Researcher: The target is a STAS/SEC14 domain-containing protein from Candidatus Marinimicrobia: MAWQAKFNPELKIIELTYAGTITPADLEEAYMASAELATQAGTAKFLADCSEMIGGSYLLTDLYNLIAKFEESRGTYVIKEALILPISTAPREDVKFYETACMNRGFNMKVFSTVEDALVWLLS

The starting design is a 91-residue minibinder: MTAEEIAEKILKNEEFSEKYDRALKEPDFLKALEKIEEATEQFLEEVEKEEGITSKEEKFEIARLIVRKFIKAYAKYQKKKGDKSFLPFLQ

Folding the sequences together gives this model.
């Protein structure tokens, strides 16, 4: 399974994991699952672990459009997302593109090398 | 040929270059990306047949090299037009 989404009730965050080669369908499905979990749990804090991602068959426009979907699905909550960098070089550039696009649109997200640092920031 | 050499071959193609330049002038960044990704896919299909590329991962690598170069060019073009919102892409 290329992605997984679950609610962590102790931390009150949505945990996403990505592994392998991510398709456009994977992006859409992960977005829908995480949005549903966020609504059910009443949280808009996300930890997206991309460390085992090795590539993507999606377009950069798919990533750019993903930001708009998050903003449209944002209810009364301010979205905050911490993302863990892929170990593999190729998807790192995609994640950096996503971070830059998020910053340009005022989306509250930040990229980290470790889960520890990500959680410190996300829960602060 | 390496992914970089293939990307440069596509970038030097006269028909591709015309599409690249049109995309640079597109003021809407999403539409500019759509245009360059579509053109890149079209020309990559042609080169795939010529070079015998069978790996989807190699095709995505070549496309990324082209589109990332385009994004930097777009940011420089928009800066010249007075729009600084894309400067972060210049790293």
């Amino acid at each position: 399974m290329a992605w997984q989404a679950k609610f962590n009730p102790e931390l009150k965050i949505i945990e996403l994991t990505y592994a392998g080669t991510i398709t456009p369908a994977d992006l859409e499905e992960a977005y829908m699952a995480s949005a549903e979990l966020a609504t059910q749990a009443g949280t808009a804090k996300f930890l997206a672990d991309c460390s085992e991602m090795i590539g993507g068959s999606y377009l950069l426009t798919d990533l750019y459009n993903l930001i708009a979907k998050f903003e449209e699905s944002r209810g009364t909550y301010v979205i905050k997302e911490a993302l863990i960098l892929p170990i593999s070089t190729a998807p790192r550039e995609d994640v950096k593109f996503y971070e830059t696009a998020c910053m340009n649109r005022g989306f509250n997200m930040k990229v980290f090398s470790t889960v520890e640092d990500a959680l410190v920031w996300l829960l602060s | 040929m390496t992914a970089e050499e293939i990307a440069e071959k596509i970038l030097k193609n006269e028909e591709f270059s015309e599409k690249y330049d049109r995309a640079l002038k597109e003021p809407d960044f999403l539409k500019a990306l759509e245009k360059i990704e579509e053109a890149t896919e079209q020309f990559l299909e042609e080169v795939e047949k010529e070079e015998g590329i069978t790996s989807k991962e190699e095709k995505f690598e070549i496309a990324r090299l082209i589109v990332r170069k385009f994004i930097k060019a777009y940011a420089k073009y928009q800066k010249k037009k007075g729009d600084k919102s894309f400067l972060p892409f210049l790293q």

How does it sit?

Modeller: All structures and binding outcomes here are computed, not measured. On binder helix 3, F29, L30, L33 and E34 lie against a patch formed by target T61, Y64 and F97, while E37 hydrogen-bonds to target T61 and the L60 and T61 backbone. On helix 4, F60 meets the target loop at S57, R64 and R68 form salt bridges with target D94, and I71 touches target F97. On helix 5, F89 rests on target F97 and T100, and the S85 backbone hydrogen-bonds to target N104. Each swap goes into the best design so far, the reference.

Researcher: Where does R64K land relative to the start?

Modeller: Above it, in the prediction. Lysine keeps arginine's salt bridge with target D94 and its hydrogen bond to the Y58 backbone, and adds one to the G56 backbone. Its compact charged tip may suit this loop better. R64K is carried forward.

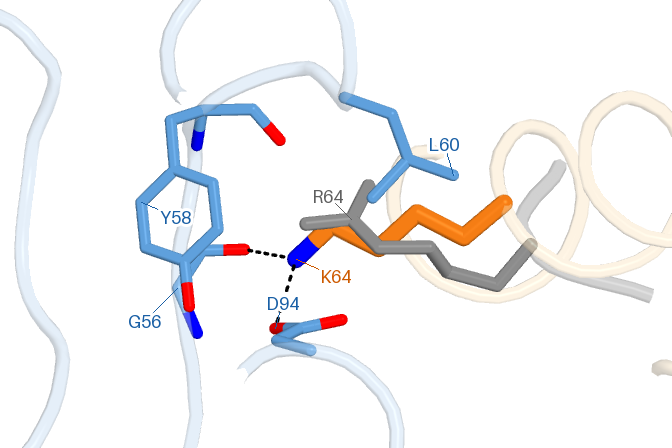
R64K beside target G56, Y58, L60 and D94, with the old side chain gray, the new one orange and target residues blue. These views use one predicted model apiece and draw its polar contacts as dashes; some don't hold up in repeat predictions, and the text doesn't count them.

Researcher: Would you expect K64Y to destabilise the complex?

Modeller: Yes, it is likely destabilised severely, and no reliable pose emerges. A neutral ring cannot replace lysine's salt bridge with target D94, and may be too bulky beside the loop.

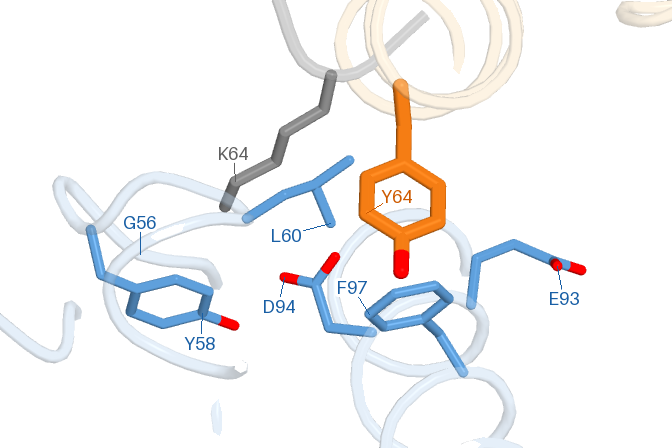
K64Y with target G56, Y58, L60, E93, D94 and F97.

Researcher: Is K56Y, on helix 4, a stronger binder than the reference or a weaker one?

Modeller: Neither; predicted binding is about equal. Lysine has no lasting target contact. Tyrosine reaches target S57, while binder S85 loses its hydrogen bond to target N104. The reference stays.

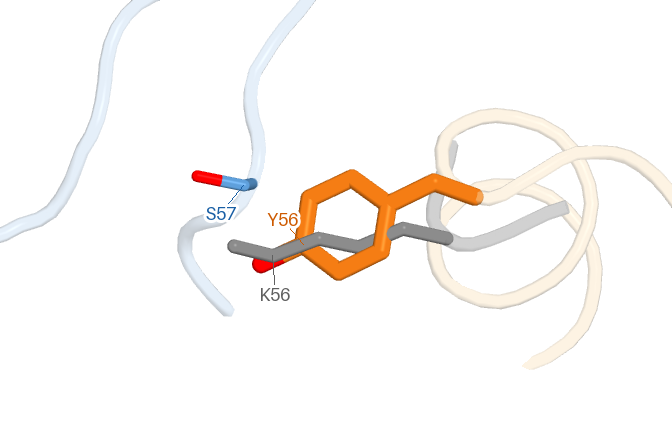
K56Y with target S57.

Researcher: What is your estimate for F89I: does it strengthen, weaken or preserve binding?

Modeller: It greatly weakens it, by this estimate. Phenylalanine covers target F97, T100 and A101. Isoleucine keeps T100 and picks up N104 but leaves F97 and A101, suggesting that hydrophobicity without the ring's reach is insufficient.

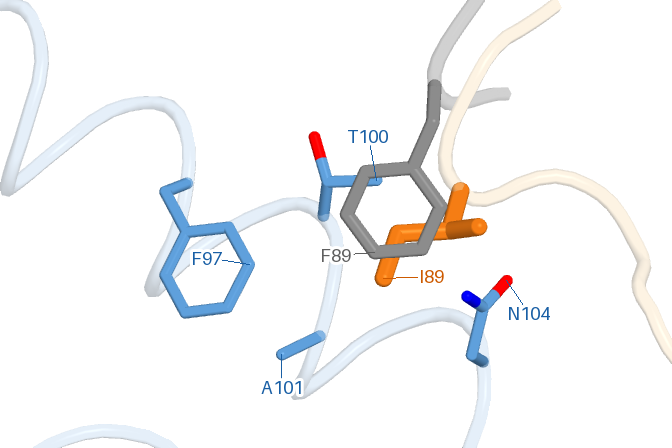
F89I with target F97, T100, A101 and N104.

Researcher: Where does R68M land?

Modeller: Far below the reference in the prediction, with no dependable pose. In this reference, arginine lies against target E93, near D94. Methionine is long but uncharged, so the acidic patch probably misses the positive charge.

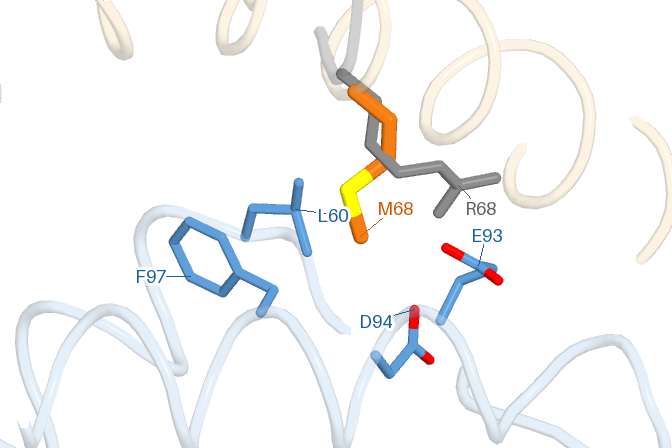
R68M with target L60, E93, D94 and F97.

Researcher: Would S85L destabilise the complex?

Modeller: Yes, it likely does. Leucine retains the backbone hydrogen bond to target N104 and also leans on that residue, so the contacts don't explain the decline.

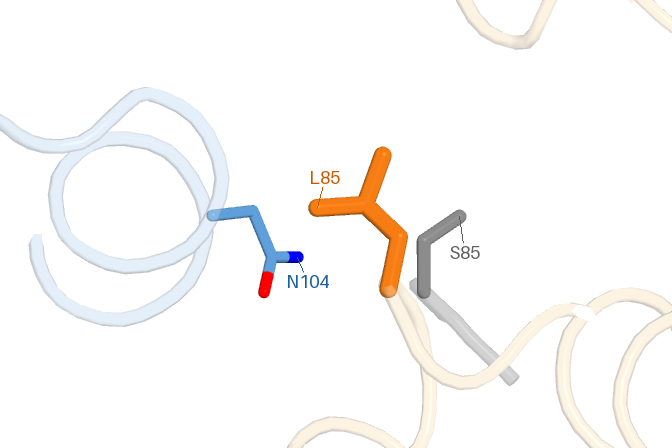
S85L with target N104.

Researcher: Does Q91L, in the binder's terminal loop, make a stronger or a weaker binder?

Modeller: A much weaker one, as predicted. Neither glutamine nor leucine holds a consistent contact with the target, so the interface offers no explanation.

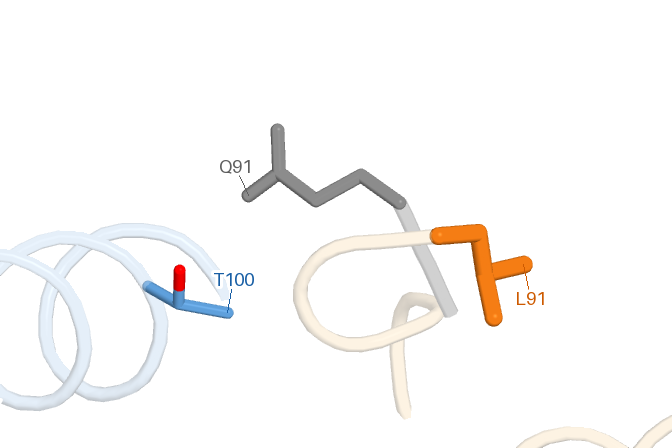
Q91L with target T100.

Researcher: What is your best estimate of how K56H affects binding?

Modeller: It roughly preserves it, by this estimate. Histidine only grazes target S57, which lysine doesn't steadily reach. As with tyrosine, the position seems peripheral, and K56 stays.

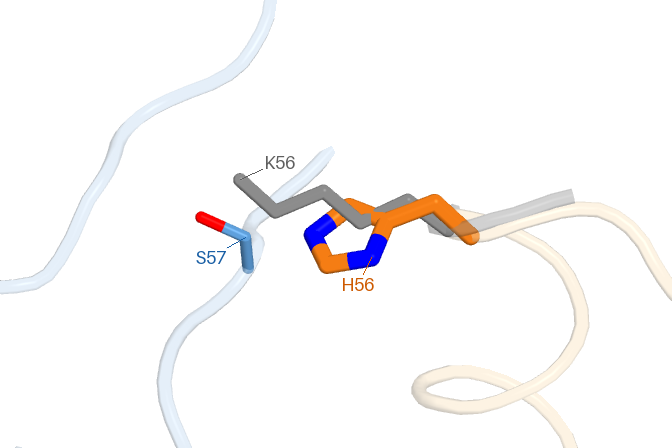
K56H with target S57.

Researcher: Where does S85N land relative to the reference?

Modeller: Below it, according to the model. The backbone hydrogen bond to target N104 survives, and binder F89 now touches N104 too. With leucine and asparagine both worse, serine's small size may matter, though the contacts don't show why.

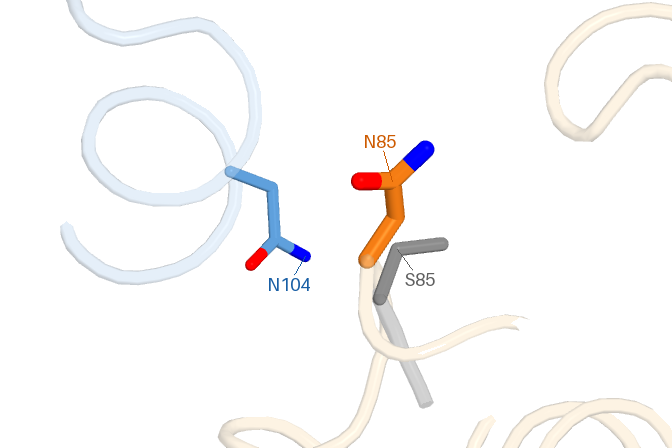
S85N with target N104.

Researcher: Would you expect R68Q to destabilise the complex?

Modeller: Yes, likely by a large margin, and the model cannot place the binder with confidence. Glutamine can hydrogen-bond but lacks arginine's charge, so polarity alone seems inadequate beside target E93 and D94.

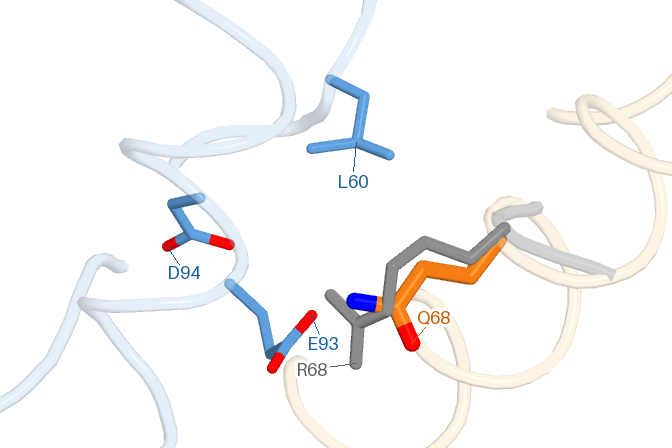
R68Q, with the variant laid onto the earlier design's pose, beside target L60, E93 and D94.

Researcher: Which better describes F60H, a stronger binder or a weaker one?

Modeller: A far weaker one, in the prediction. Phenylalanine lies along target S57, Y58 and L59. Histidine keeps only S57, hydrogen-bonding to its backbone, while binder L33 gains target Y64. A polar ring may be costly to tuck against this loop.

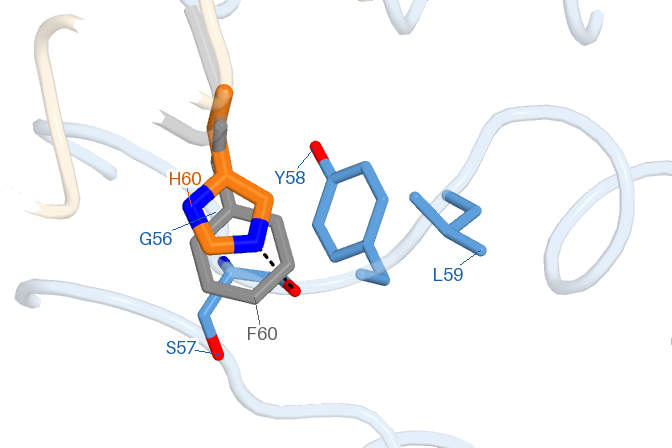
F60H with target G56, S57, Y58 and L59.

Researcher: Does F89V strengthen, weaken or preserve binding?

Modeller: It sharply weakens it, by this estimate. Valine gives up the packing on target F97, T100 and A101, leaving a backbone hydrogen bond to T100, and binder S85 loses its bond to target N104. Like isoleucine, it appears too short.

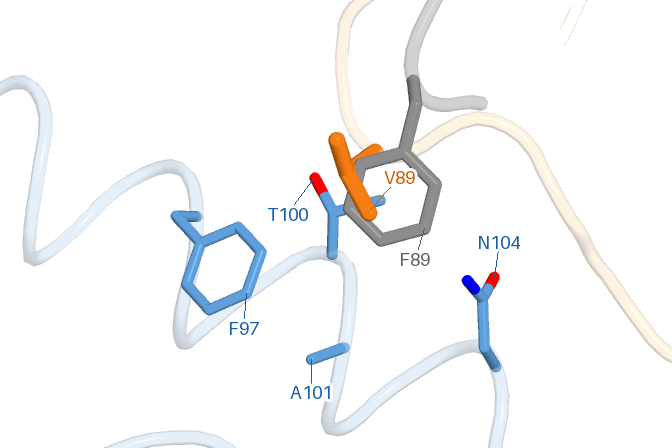
F89V with target F97, T100, A101 and N104.

Researcher: Where does F60A land?

Modeller: Above the reference, as modelled. Alanine touches just target S57, giving up Y58 and L59, so phenylalanine's broader contact is evidently dispensable. A methyl group may leave the loop room without burying polar atoms as histidine could. The reference becomes R64K/F60A.

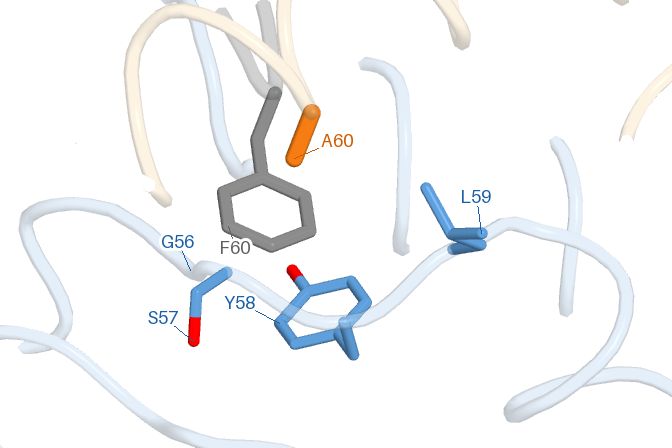
F60A with target G56, S57, Y58 and L59.

Researcher: Would R68F destabilise that complex?

Modeller: Yes, it is likely destabilised a great deal. Here arginine touches target E93 and forms a salt bridge with D94. Phenylalanine nestles against target L60, E93 and F97, but that packing apparently cannot repay the lost charge pair.

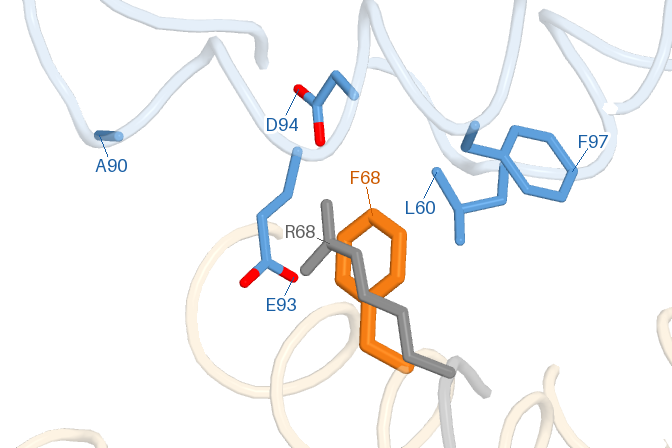
R68F with target L60, A90, E93, D94 and F97.

Researcher: Is A60T a stronger binder or a weaker one?

Modeller: It is predicted to be weaker. Both residues touch target S57, so the contacts don't separate them. Threonine is larger, polar and less favourable in a helix, any of which could contribute.

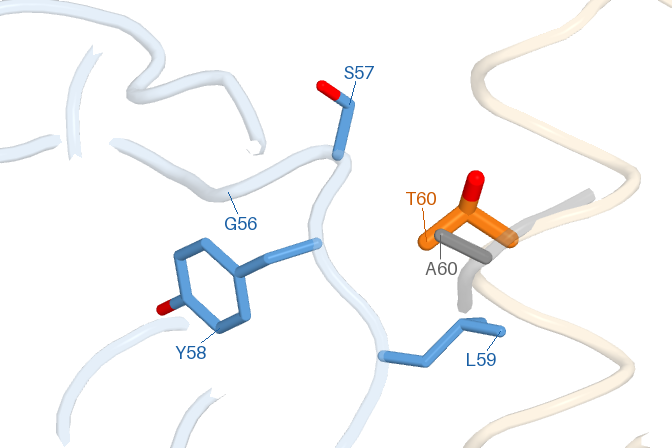
A60T with target G56, S57, Y58 and L59.

Researcher: What is your estimate for the effect of L33M on binding?

Modeller: It strengthens it, by this estimate. Leucine touches only target T61, whereas methionine also reaches Y64 and F97. Its longer, flexible chain plausibly fits against these aromatic rings. The reference becomes R64K/F60A/L33M.

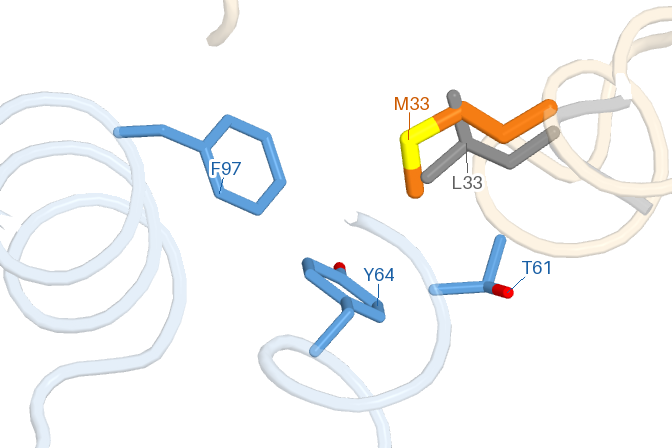
L33M with target T61, Y64 and F97.

Researcher: With M33 in place, where does R68F land?

Modeller: Far below the reference, in the prediction. Phenylalanine again trades the salt bridge with target D94 for packing on L60, E93 and F97, and binder L30 loses target N65. Every uncharged replacement tried here fares badly, which points to the charge.

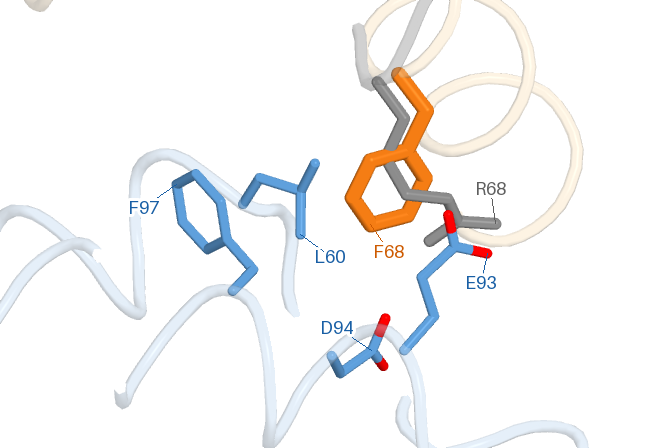
R68F with target L60, E93, D94 and F97.

Researcher: Would you expect F89Y to destabilise the complex?

Modeller: Yes, likely to a large degree. Phenylalanine sits on target F97, T100, A101 and N104. Tyrosine instead lies against target Y64 and R105, with backbone hydrogen bonds to Y64 and N104, and binder L30 and M33 lose some contacts. The hydroxyl may not fit the original site, shifting the pose.

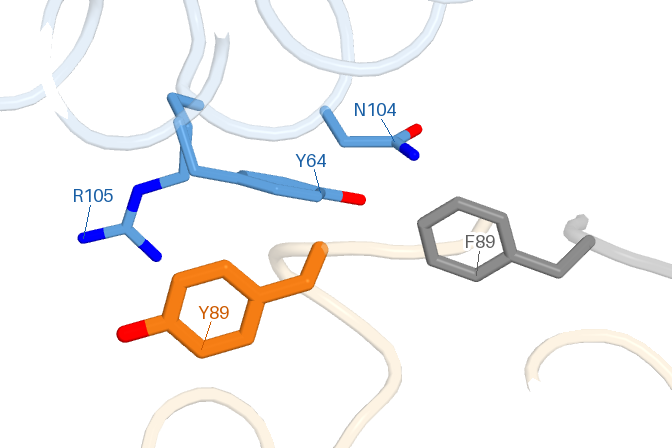
F89Y, with the old binder laid onto the new pose, beside target Y64, N104 and R105.

Researcher: Which design is best overall?

Modeller: R64K/F60A/L33M, which has a confidently modelled interface and is predicted to be far better than the start: MTAEEIAEKILKNEEFSEKYDRALKEPDFLKAMEKIEEATEQFLEEVEKEEGITSKEEKAEIAKLIVRKFIKAYAKYQKKKGDKSFLPFLQ

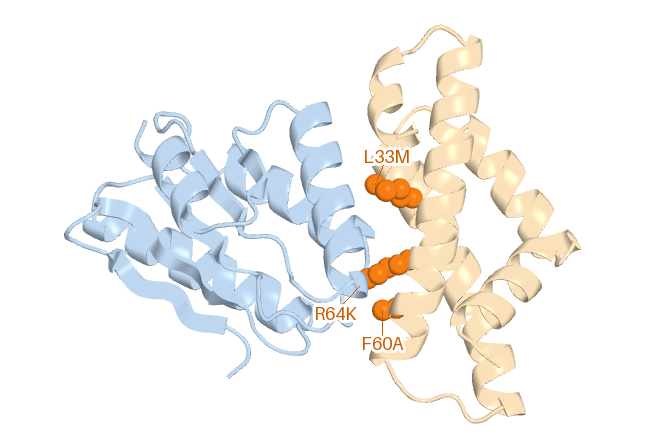
The whole final complex, with the target pale blue, the binder pale orange and side chains that differ from the start as orange spheres.

Researcher: So what does this target want from a binder?

Modeller: The predictions favor positive charges at binder 64 and 68, facing target D94: lysine at 64, where it also bonds to the loop backbone, and arginine at 68. They favor phenylalanine at binder 89, over target F97, T100 and A101, and methionine at 33, reaching target T61, Y64 and F97. Small residues do best at binder 60 and 85, alanine and serine respectively. Binder F29, L30, E37 and I71 also line the interface, though no swap tests them, and position 56 tolerates both swaps tried.

The predictions disfavor neutral residues at binder 64 or 68, shorter branched chains or tyrosine at 89, histidine or threonine at 60, larger residues at 85 and, for unclear reasons, leucine at 91. Extra contacts alone don't make a design better here, especially when they cost a salt bridge.